# Nanobody binding to a DUF6877 domain-containing protein

The target is a DUF6877 domain-containing protein.

Target sequence: MKDGMERINQLLDEYDFPLNAIQMVRERLGDWFISGGKPTDGYVWQQARYLENLIRYGLAERKAVIE

Starting nanobody sequence: QVQLVETGGGLVQPGGSLRLSCTASGFTFRELGMRWVRQAPGKGLEWLSGITARLGITTYADSVKGRFTISRDNAKNTLYLQMNSLQPDDTAVYFCAALTIDLDRRRRRLIPIEYWGQGTQVTVSS

This is the structural model for those sequences.
């Protein structure tokens, strides 16, 4: 896993998150990158952890796996 | 169709001031963060300043802090860069850019998308 964007997108691939959570992450990331931030920054990893916590608390549903 | 057009470049003496404008169309201007980037002759791109969409929070590279001011006028779909105390090292093509985080059709990826203007030349010389 090379940066927080890669982790975020892995989670989005595996789970369905509430739309308002996705929108909040989109806004946070947009503001961060405009302000000179990079995908490798700790702040981007914090957004991934926010999504992981939603999974832990049962607020995200695992997507069906198709073979 | 997204379009960003920079104006206001030109020749200025060392110590002088210049104000750049960037007029935007084809998107909801107030909803995107905006930034200025420059490219000096023979050099790579240098991020200078950004302003966030909703709260208008401004940030600056150390090289321009205290001398340059970014601002936006959402009613006119225009981004500004006020440049003071210009020196020959500020000679460059100056670009405005917009950034959004897009979500693909199936909400499987967040993808940064950038829109760029064509740039305006600033030359600081005696």
């Amino acid at each position: 896993m090379k940066d927080g964007m890669e982790r975020i997108n892995q989670l989005l691939d595996e789970y369905d998150f509430p739309l308002n959570a996705i929108q909040m992450v989109r806004e946070r990331l947009g503001d961060w990158f405009i302000s000179g931030g990079k995908p490798t920054d700790g702040y981007v990893w914090q957004q991934a952890r926010y999504l992981e916590n939603l999974i832990r608390y049962g607020l995200a549903e695992r997507k069906a796996v198709i073979e | 169709q997204v379009q960003l057009v920079e104006t206001g470049g030109g020749l200025v003496q060392p110590g002088g001031s210049l104000r750049l404008s960037c007029t935007a169309s084809g998107f909801t201007f107030r909803e995107l963060g905006m930034r200025w980037v420059r490219q000096a002759p023979g050099k790579g791109l240098e991020w200078l300043s950004g302003i966030t969409a909703r709260l208008g929070i401004t940030t600056y590279a150390d090289s321009v802090k205290g001398r340059f001011t970014i601002s936006r006028d959402n009613a006119k779909n225009t981004l500004y860069l006020q440049m003071n105390s210009l020196q020959p090292d500020d000679t460059a093509v100056y670009f405005c850019a917009a950034l959004t985080i897009d979500l693909d059709r199936r909400r499987r990826r967040l993808i940064p998308i950038e829109y760029w203007g064509q740039g305006t030349q600033v030359t600081v010389s005696s």

All structures and binding outcomes here come from a computational model that judges predicted interfaces, and none is measured.

## The CDR2 and CDR3 contacts

The first candidate has serine in place of both Thr52 and Arg54, glycine in place of Arg108 and asparagine in place of Arg109 (numbering is sequential along each chain). By the score it is far inferior to the start, which remains the working design. Arg54's salt bridge to target Glu27 disappears, and Ser52 only grazes target Asp31, where threonine packed. These CDR2 losses are a likely cause, though no change is tested alone.

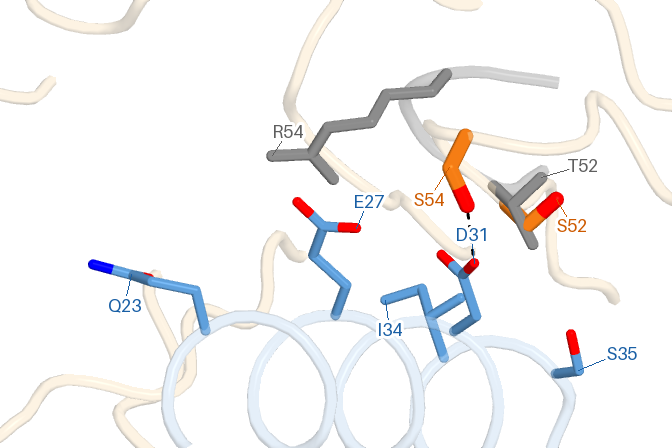
Serine in place of Thr52 and Arg54 near target Glu27 and Asp31, with old side chains gray, new ones orange and target residues blue. Each close-up shows one of several predicted models, with close polar atoms joined by dashes; the discussion ignores those that don't recur across predictions.

Tyrosine in place of Leu32 and glutamine in place of Arg109 give a superior candidate, which becomes the working design. Binder position 32 has no steady contact before or after. Gln109 still lies against target Asn9 and adds a hydrogen bond to its backbone, a plausible source of the gain.

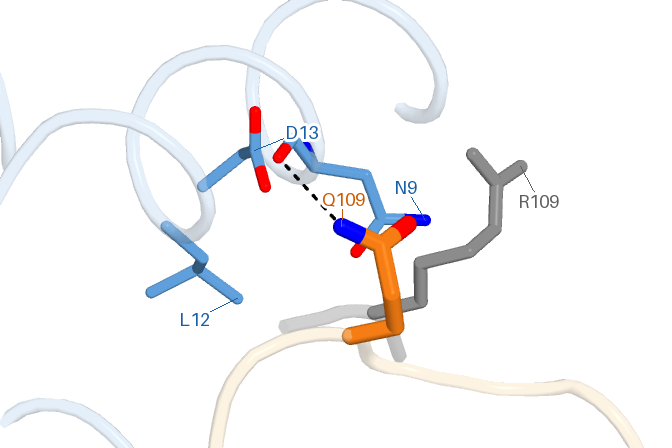
Glutamine in place of Arg109, with target Asn9, Leu12 and Asp13.

The next candidate has glutamate in place of Arg30, tyrosine in place of Leu103, glycine in place of Arg108 and isoleucine in place of Pro112. It is superior by the score, and all four changes are carried forward. Tyr103 reaches target Leu19 as well as Ile22, while Ile112 touches target Phe33 as well as Met5. Gly108 removes a positive charge near target Lys63, and position 30 has no steady contact. Broader hydrophobic packing and less repulsion may both help.

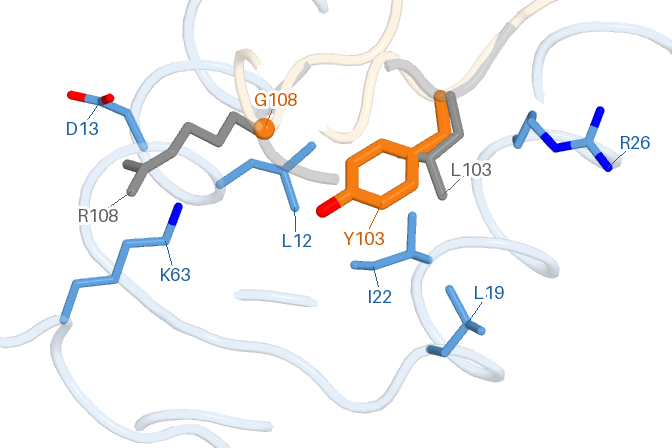
Tyrosine in place of Leu103 and glycine in place of Arg108, with target Leu19, Ile22 and Lys63.

With valine in place of Asp102, arginine in place of Gly108 and proline in place of Ile112, the candidate is superior and becomes the working design. Arg108 now forms a salt bridge with target Asp16 and hydrogen bonds to the backbone of target Leu12 and Tyr15, which may outweigh its closeness to target Lys63. Val102, like the aspartate, only brushes target Arg26. The gain comes despite position 112 losing its packing and Tyr103 leaving target Leu19.

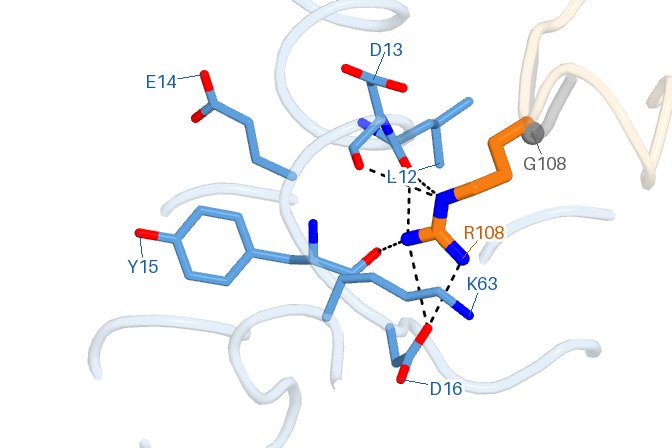
Arginine in place of Gly108, with target Leu12, Tyr15, Asp16 and Lys63.

## Around target Ile34 and Leu12

Tyrosine in place of Arg35 and histidine in place of Thr52 leave the score about level, so the working design stays. Tyr35 rests on target Ile34 as arginine did. His52 keeps the contact with target Asp31, reaches Ile34, and hydrogen bonds to target Ser35 and the Asp31 backbone. The contacts do not explain why these additions bring no gain.

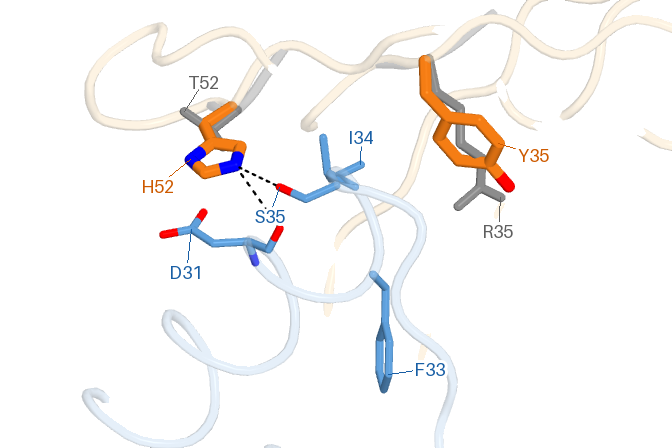
Histidine in place of Thr52 and tyrosine in place of Arg35, with target Asp31, Ile34 and Ser35.

A candidate with valine in place of Met34, isoleucine in place of Thr59, tyrosine in place of Arg108 and threonine in place of Leu110 is far inferior. The model cannot place it confidently, so its contacts are unknown. Tyrosine cannot reproduce Arg108's salt bridge, and threonine may be too short and polar to match Leu110's packing against target Leu12 and Arg26.

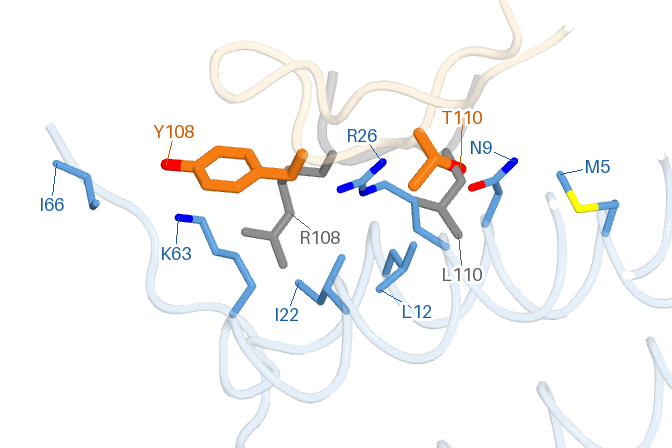
Tyrosine in place of Arg108 and threonine in place of Leu110, laid onto the working design's pose near target Leu12, Arg26 and Lys63.

Glutamate in place of Arg54, together with tryptophan in place of Leu99, is far inferior by the score. The salt bridge to target Glu27 is gone, Glu54 finds no steady partner, and Thr52 leaves target Asp31. Trp99 touches target Phe33 and Ile34 as leucine did. A negative charge facing an acidic patch is a likely cost, though tryptophan's bulk may contribute.

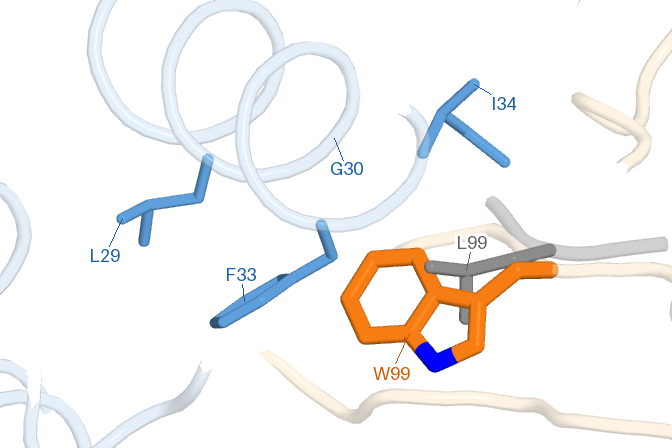
Tryptophan in place of Leu99, with target Phe33 and Ile34.

Phenylalanine in place of Gly50, isoleucine in place of Arg108 and leucine in place of Gln109 make a far inferior candidate. Phe50 gains packing against target Ile34 and Ser35, but binder Trp47 loses its hydrogen bond there and Thr59 and Leu99 each lose a contact, suggesting crowding. Ile108 and Leu109 touch target Leu12 and Asn9 respectively, without the polar bonds of the residues they replace.

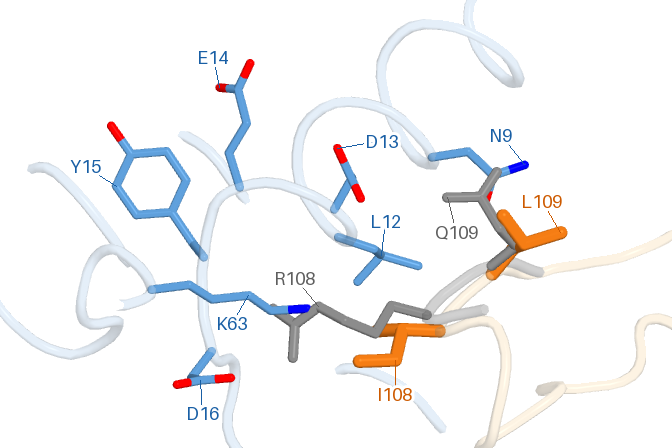
Isoleucine in place of Arg108 and leucine in place of Gln109, with target Asn9, Leu12 and Asp16.

Another candidate carries leucine in place of Gly50, lysine in place of Arg108 and tyrosine in place of Leu110. The score rates it far inferior, and no reliable binding arrangement emerges. Lysine keeps the charge but offers fewer hydrogen bonds than arginine. Leu50 may crowd target Ile34, and Tyr110 may not fit where leucine lay against target Leu12 and Arg26.

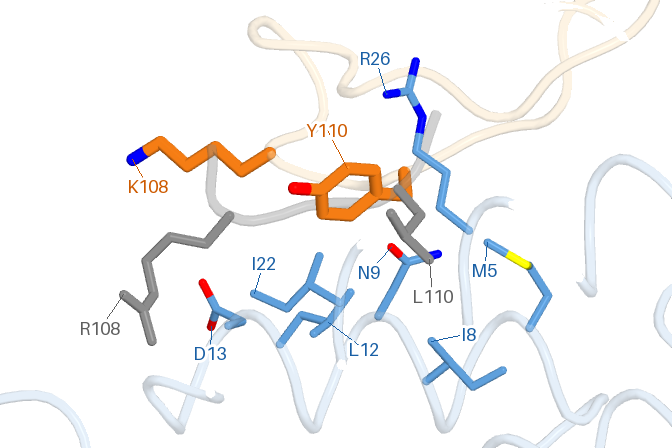
Tyrosine in place of Leu110 and lysine in place of Arg108, with target Asn9, Leu12 and Arg26.

With asparagine in place of Arg108 and arginine in place of Leu110, the result is far inferior, and its placement is uncertain. Asparagine cannot form the salt bridge with target Asp16. Arg110 would put a positive charge beside target Arg26, in a site that appears to prefer a hydrophobic side chain.

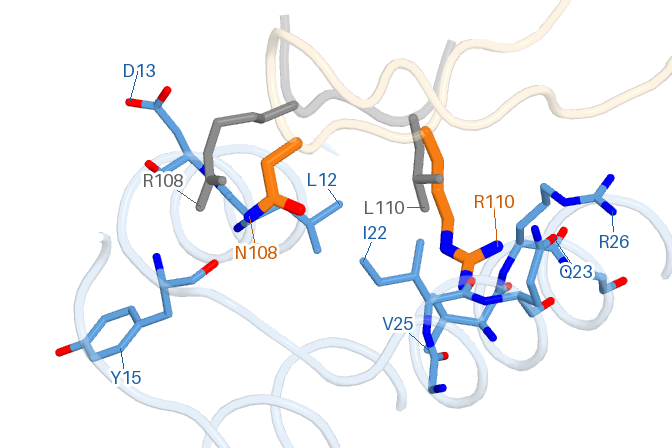
Arginine in place of Leu110 and asparagine in place of Arg108, laid onto the working design's pose near target Leu12, Tyr15 and Arg26.

## Along the target helix around Arg26

Leucine in place of Tyr32, glutamine in place of Met34, serine in place of Thr52 and alanine in place of Ile101 prove far inferior by the score. The modelled complex is unreliable. In the working design, Ile101 lies across target Arg26, Leu29 and Phe33. Alanine probably leaves much of that surface uncovered, although the other changes may share the blame.

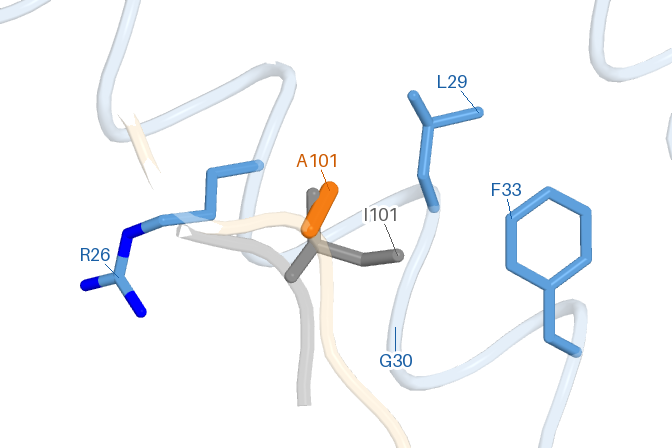
Alanine in place of Ile101, with target Arg26, Leu29 and Phe33.

The candidate with threonine in place of Ile101 and tyrosine in place of Arg105 is inferior. Thr101 keeps its backbone hydrogen bond and packing with target Arg26 but no longer reaches Leu29 or Phe33. Tyr105 loses arginine's contact with target Leu19. Either loss of packing could account for the decline.

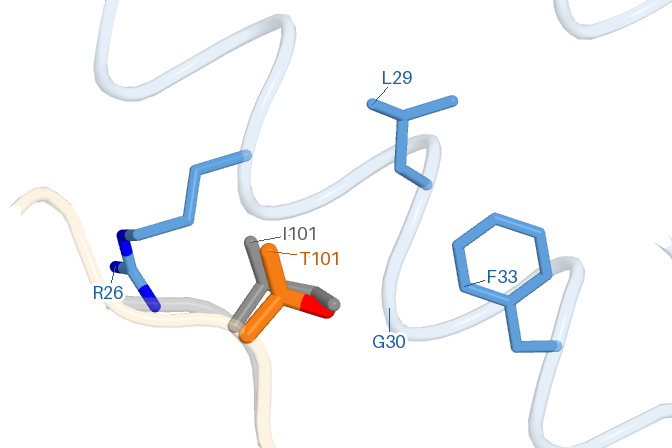
Threonine in place of Ile101, with target Arg26, Leu29 and Phe33.

Leucine in place of Tyr103, glycine in place of Arg108 and asparagine in place of Gln109 yield an inferior score. Leu103 still meets target Ile22, but Gly108 gives up all of arginine's polar bonds. Asn109, one carbon shorter than glutamine, touches target Asn9 without the hydrogen bond. This suggests that both positions benefit from long polar side chains.

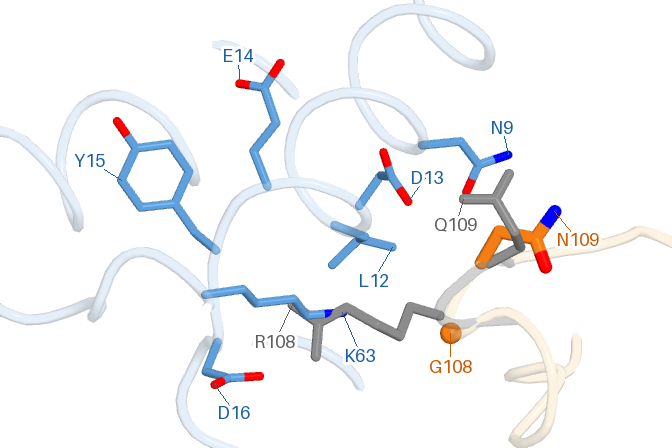
Glycine in place of Arg108 and asparagine in place of Gln109, with target Asn9, Leu12, Tyr15 and Asp16.

Next come isoleucine in place of both Thr52 and Tyr103, serine in place of Arg54 and glutamate in place of Ile101. This candidate is far inferior, with no trustworthy position on the target. Glu101 would bring a charge against the nonpolar target Leu29 and Phe33, and Ser54 cannot keep the salt bridge to target Glu27. Both are plausible penalties.

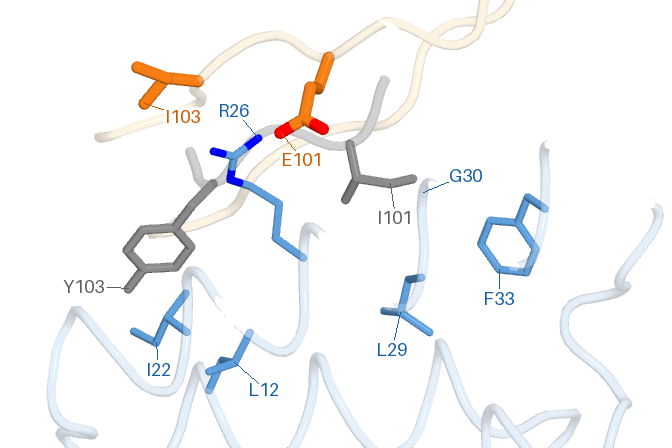
Glutamate in place of Ile101 and isoleucine in place of Tyr103, laid onto the working design's pose near target Ile22, Leu29 and Phe33.

Isoleucine in place of Thr59, aspartate in place of Val102 and asparagine in place of Leu110 are together far inferior by the score. The model again finds no dependable arrangement. A polar amide is probably a poor substitute for leucine against target Leu12, though its effect cannot be separated from the others.

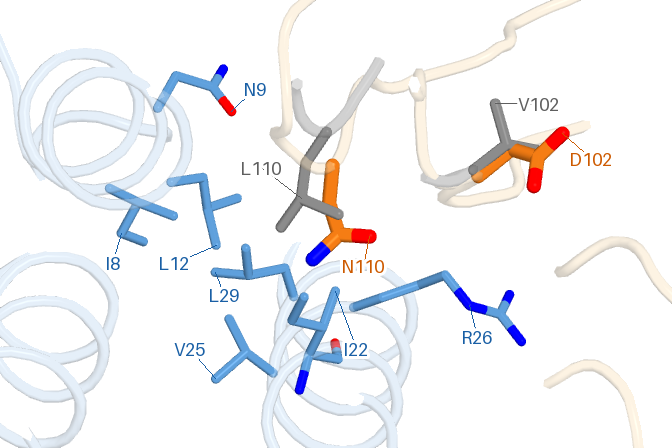
Asparagine in place of Leu110 and aspartate in place of Val102, laid onto the working design's pose near target Asn9, Leu12 and Arg26.

A candidate combining asparagine in place of Gly50, valine in place of Leu99, glutamine in place of Ile101 and phenylalanine in place of Tyr103 is far inferior. Its contacts cannot be read with confidence. Leu99 and Ile101 both cover target Phe33 in the working design, so shortening one and making the other polar may weaken that patch.

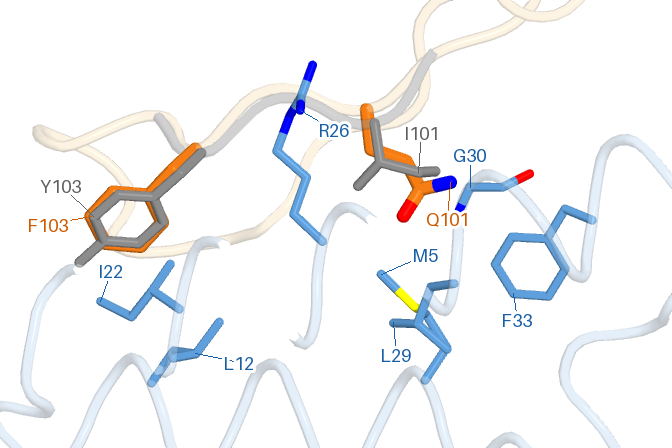
Glutamine in place of Ile101 and phenylalanine in place of Tyr103, with target Ile22, Arg26 and Phe33.

With tryptophan in place of Arg54, valine in place of Leu99 and phenylalanine in place of Tyr103, the score is inferior. Phe103 reaches target Leu19 as well as Ile22, but Trp54 loses the salt bridge and Val99 only skims target Phe33. Elsewhere, Arg108 loses its hydrogen bonds to the target backbone and Thr52 leaves target Asp31. Gains such as a bond from binder Arg35 to the target Phe33 backbone apparently do not compensate.

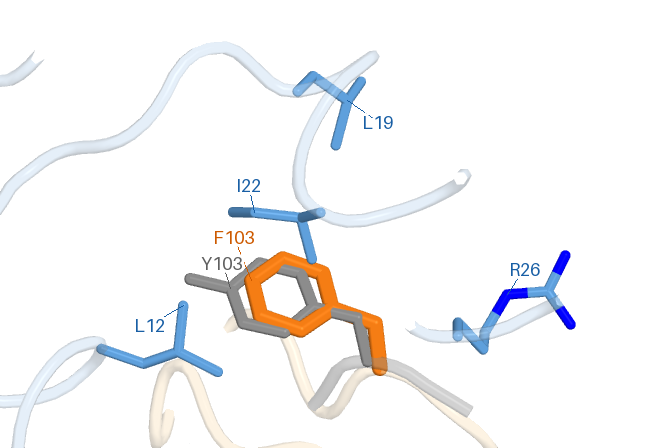
Phenylalanine in place of Tyr103, with target Leu19 and Ile22.

Isoleucine in place of Thr52 and tryptophan in place of Val102 score about the same as the working design and are not kept. Ile52 touches target Ile34 as well as Asp31, while Trp102 merely brushes target Arg26, as valine did. Extra packing also appears at target Met5, Leu19 and Gly30, so the contacts leave the level result unexplained.

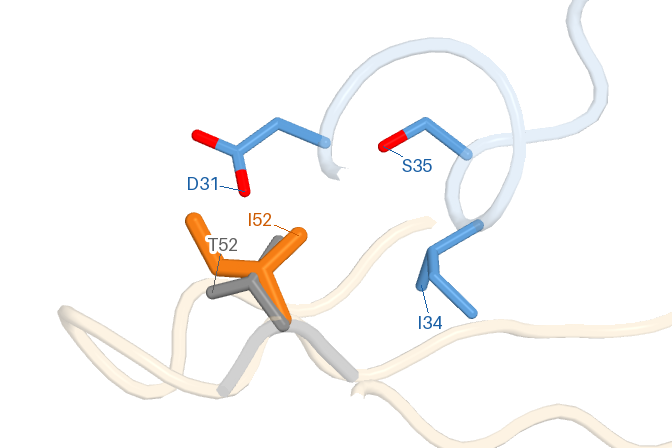
Isoleucine in place of Thr52, with target Asp31, Ile34 and Ser35.

Serine in place of Thr52, phenylalanine in place of Ile101, glutamate in place of Tyr103 and leucine in place of Arg105 produce a far inferior candidate. No convincing complex is predicted. A rigid ring may not fit Ile101's site, and Glu103 would set a charge against the hydrophobic target Ile22.

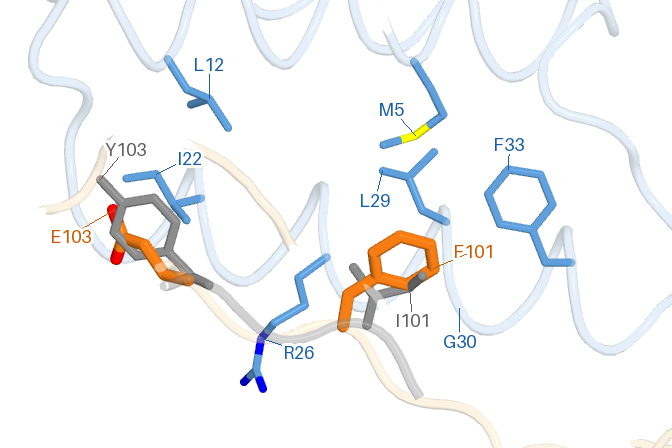
Phenylalanine in place of Ile101 and glutamate in place of Tyr103, with target Ile22, Leu29 and Phe33.

## The whole interface

The best design is the fourth candidate: QVQLVETGGGLVQPGGSLRLSCTASGFTFEEYGMRWVRQAPGKGLEWLSGITARLGITTYADSVKGRFTISRDNAKNTLYLQMNSLQPDDTAVYFCAALTIVYDRRRRQLIPIEYWGQGTQVTVSS

It is far superior to the start by the score, and its interface is predicted with confidence. It carries glutamate in place of Arg30, tyrosine in place of both Leu32 and Leu103, valine in place of Asp102 and glutamine in place of Arg109.

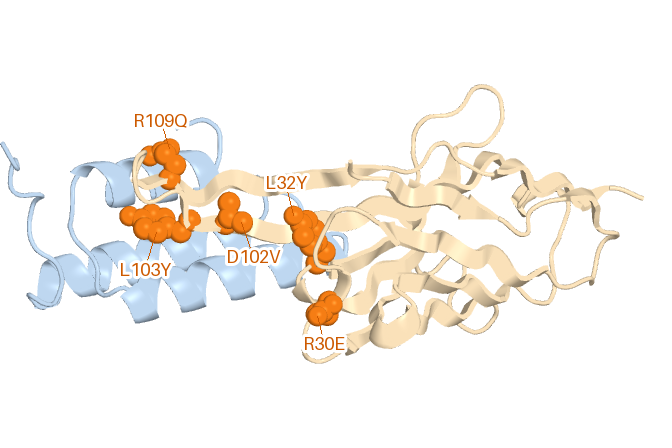
The final complex, with the target pale blue, the binder pale orange and side chains that differ from the start as orange spheres.

The predictions favor a core of medium-sized aliphatic side chains in CDR3: Leu99 on target Phe33 and Ile34, Ile101 across target Arg26, Leu29 and Phe33, and Leu110 on target Leu12 and Arg26. Every candidate that alters one of these is inferior, though always in company with other changes. Beside them, an uncharged residue such as Tyr103 covers target Ile22.

Around this core, the predictions favor long polar side chains: Arg54 for target Glu27, Arg108 for target Asp16 and the nearby backbone, and Gln109 for the backbone of target Asn9. Binder Trp47 holds the backbone of target Ile34, and glycine at position 50 seems to leave room for that bond. Binder positions 35, 52 and 102 accept some substitutions without a predicted gain. The changes to avoid are bulk at 50, loss of arginine at 54, a negative charge at 103, and smaller, polar or aromatic side chains at 101 and 110.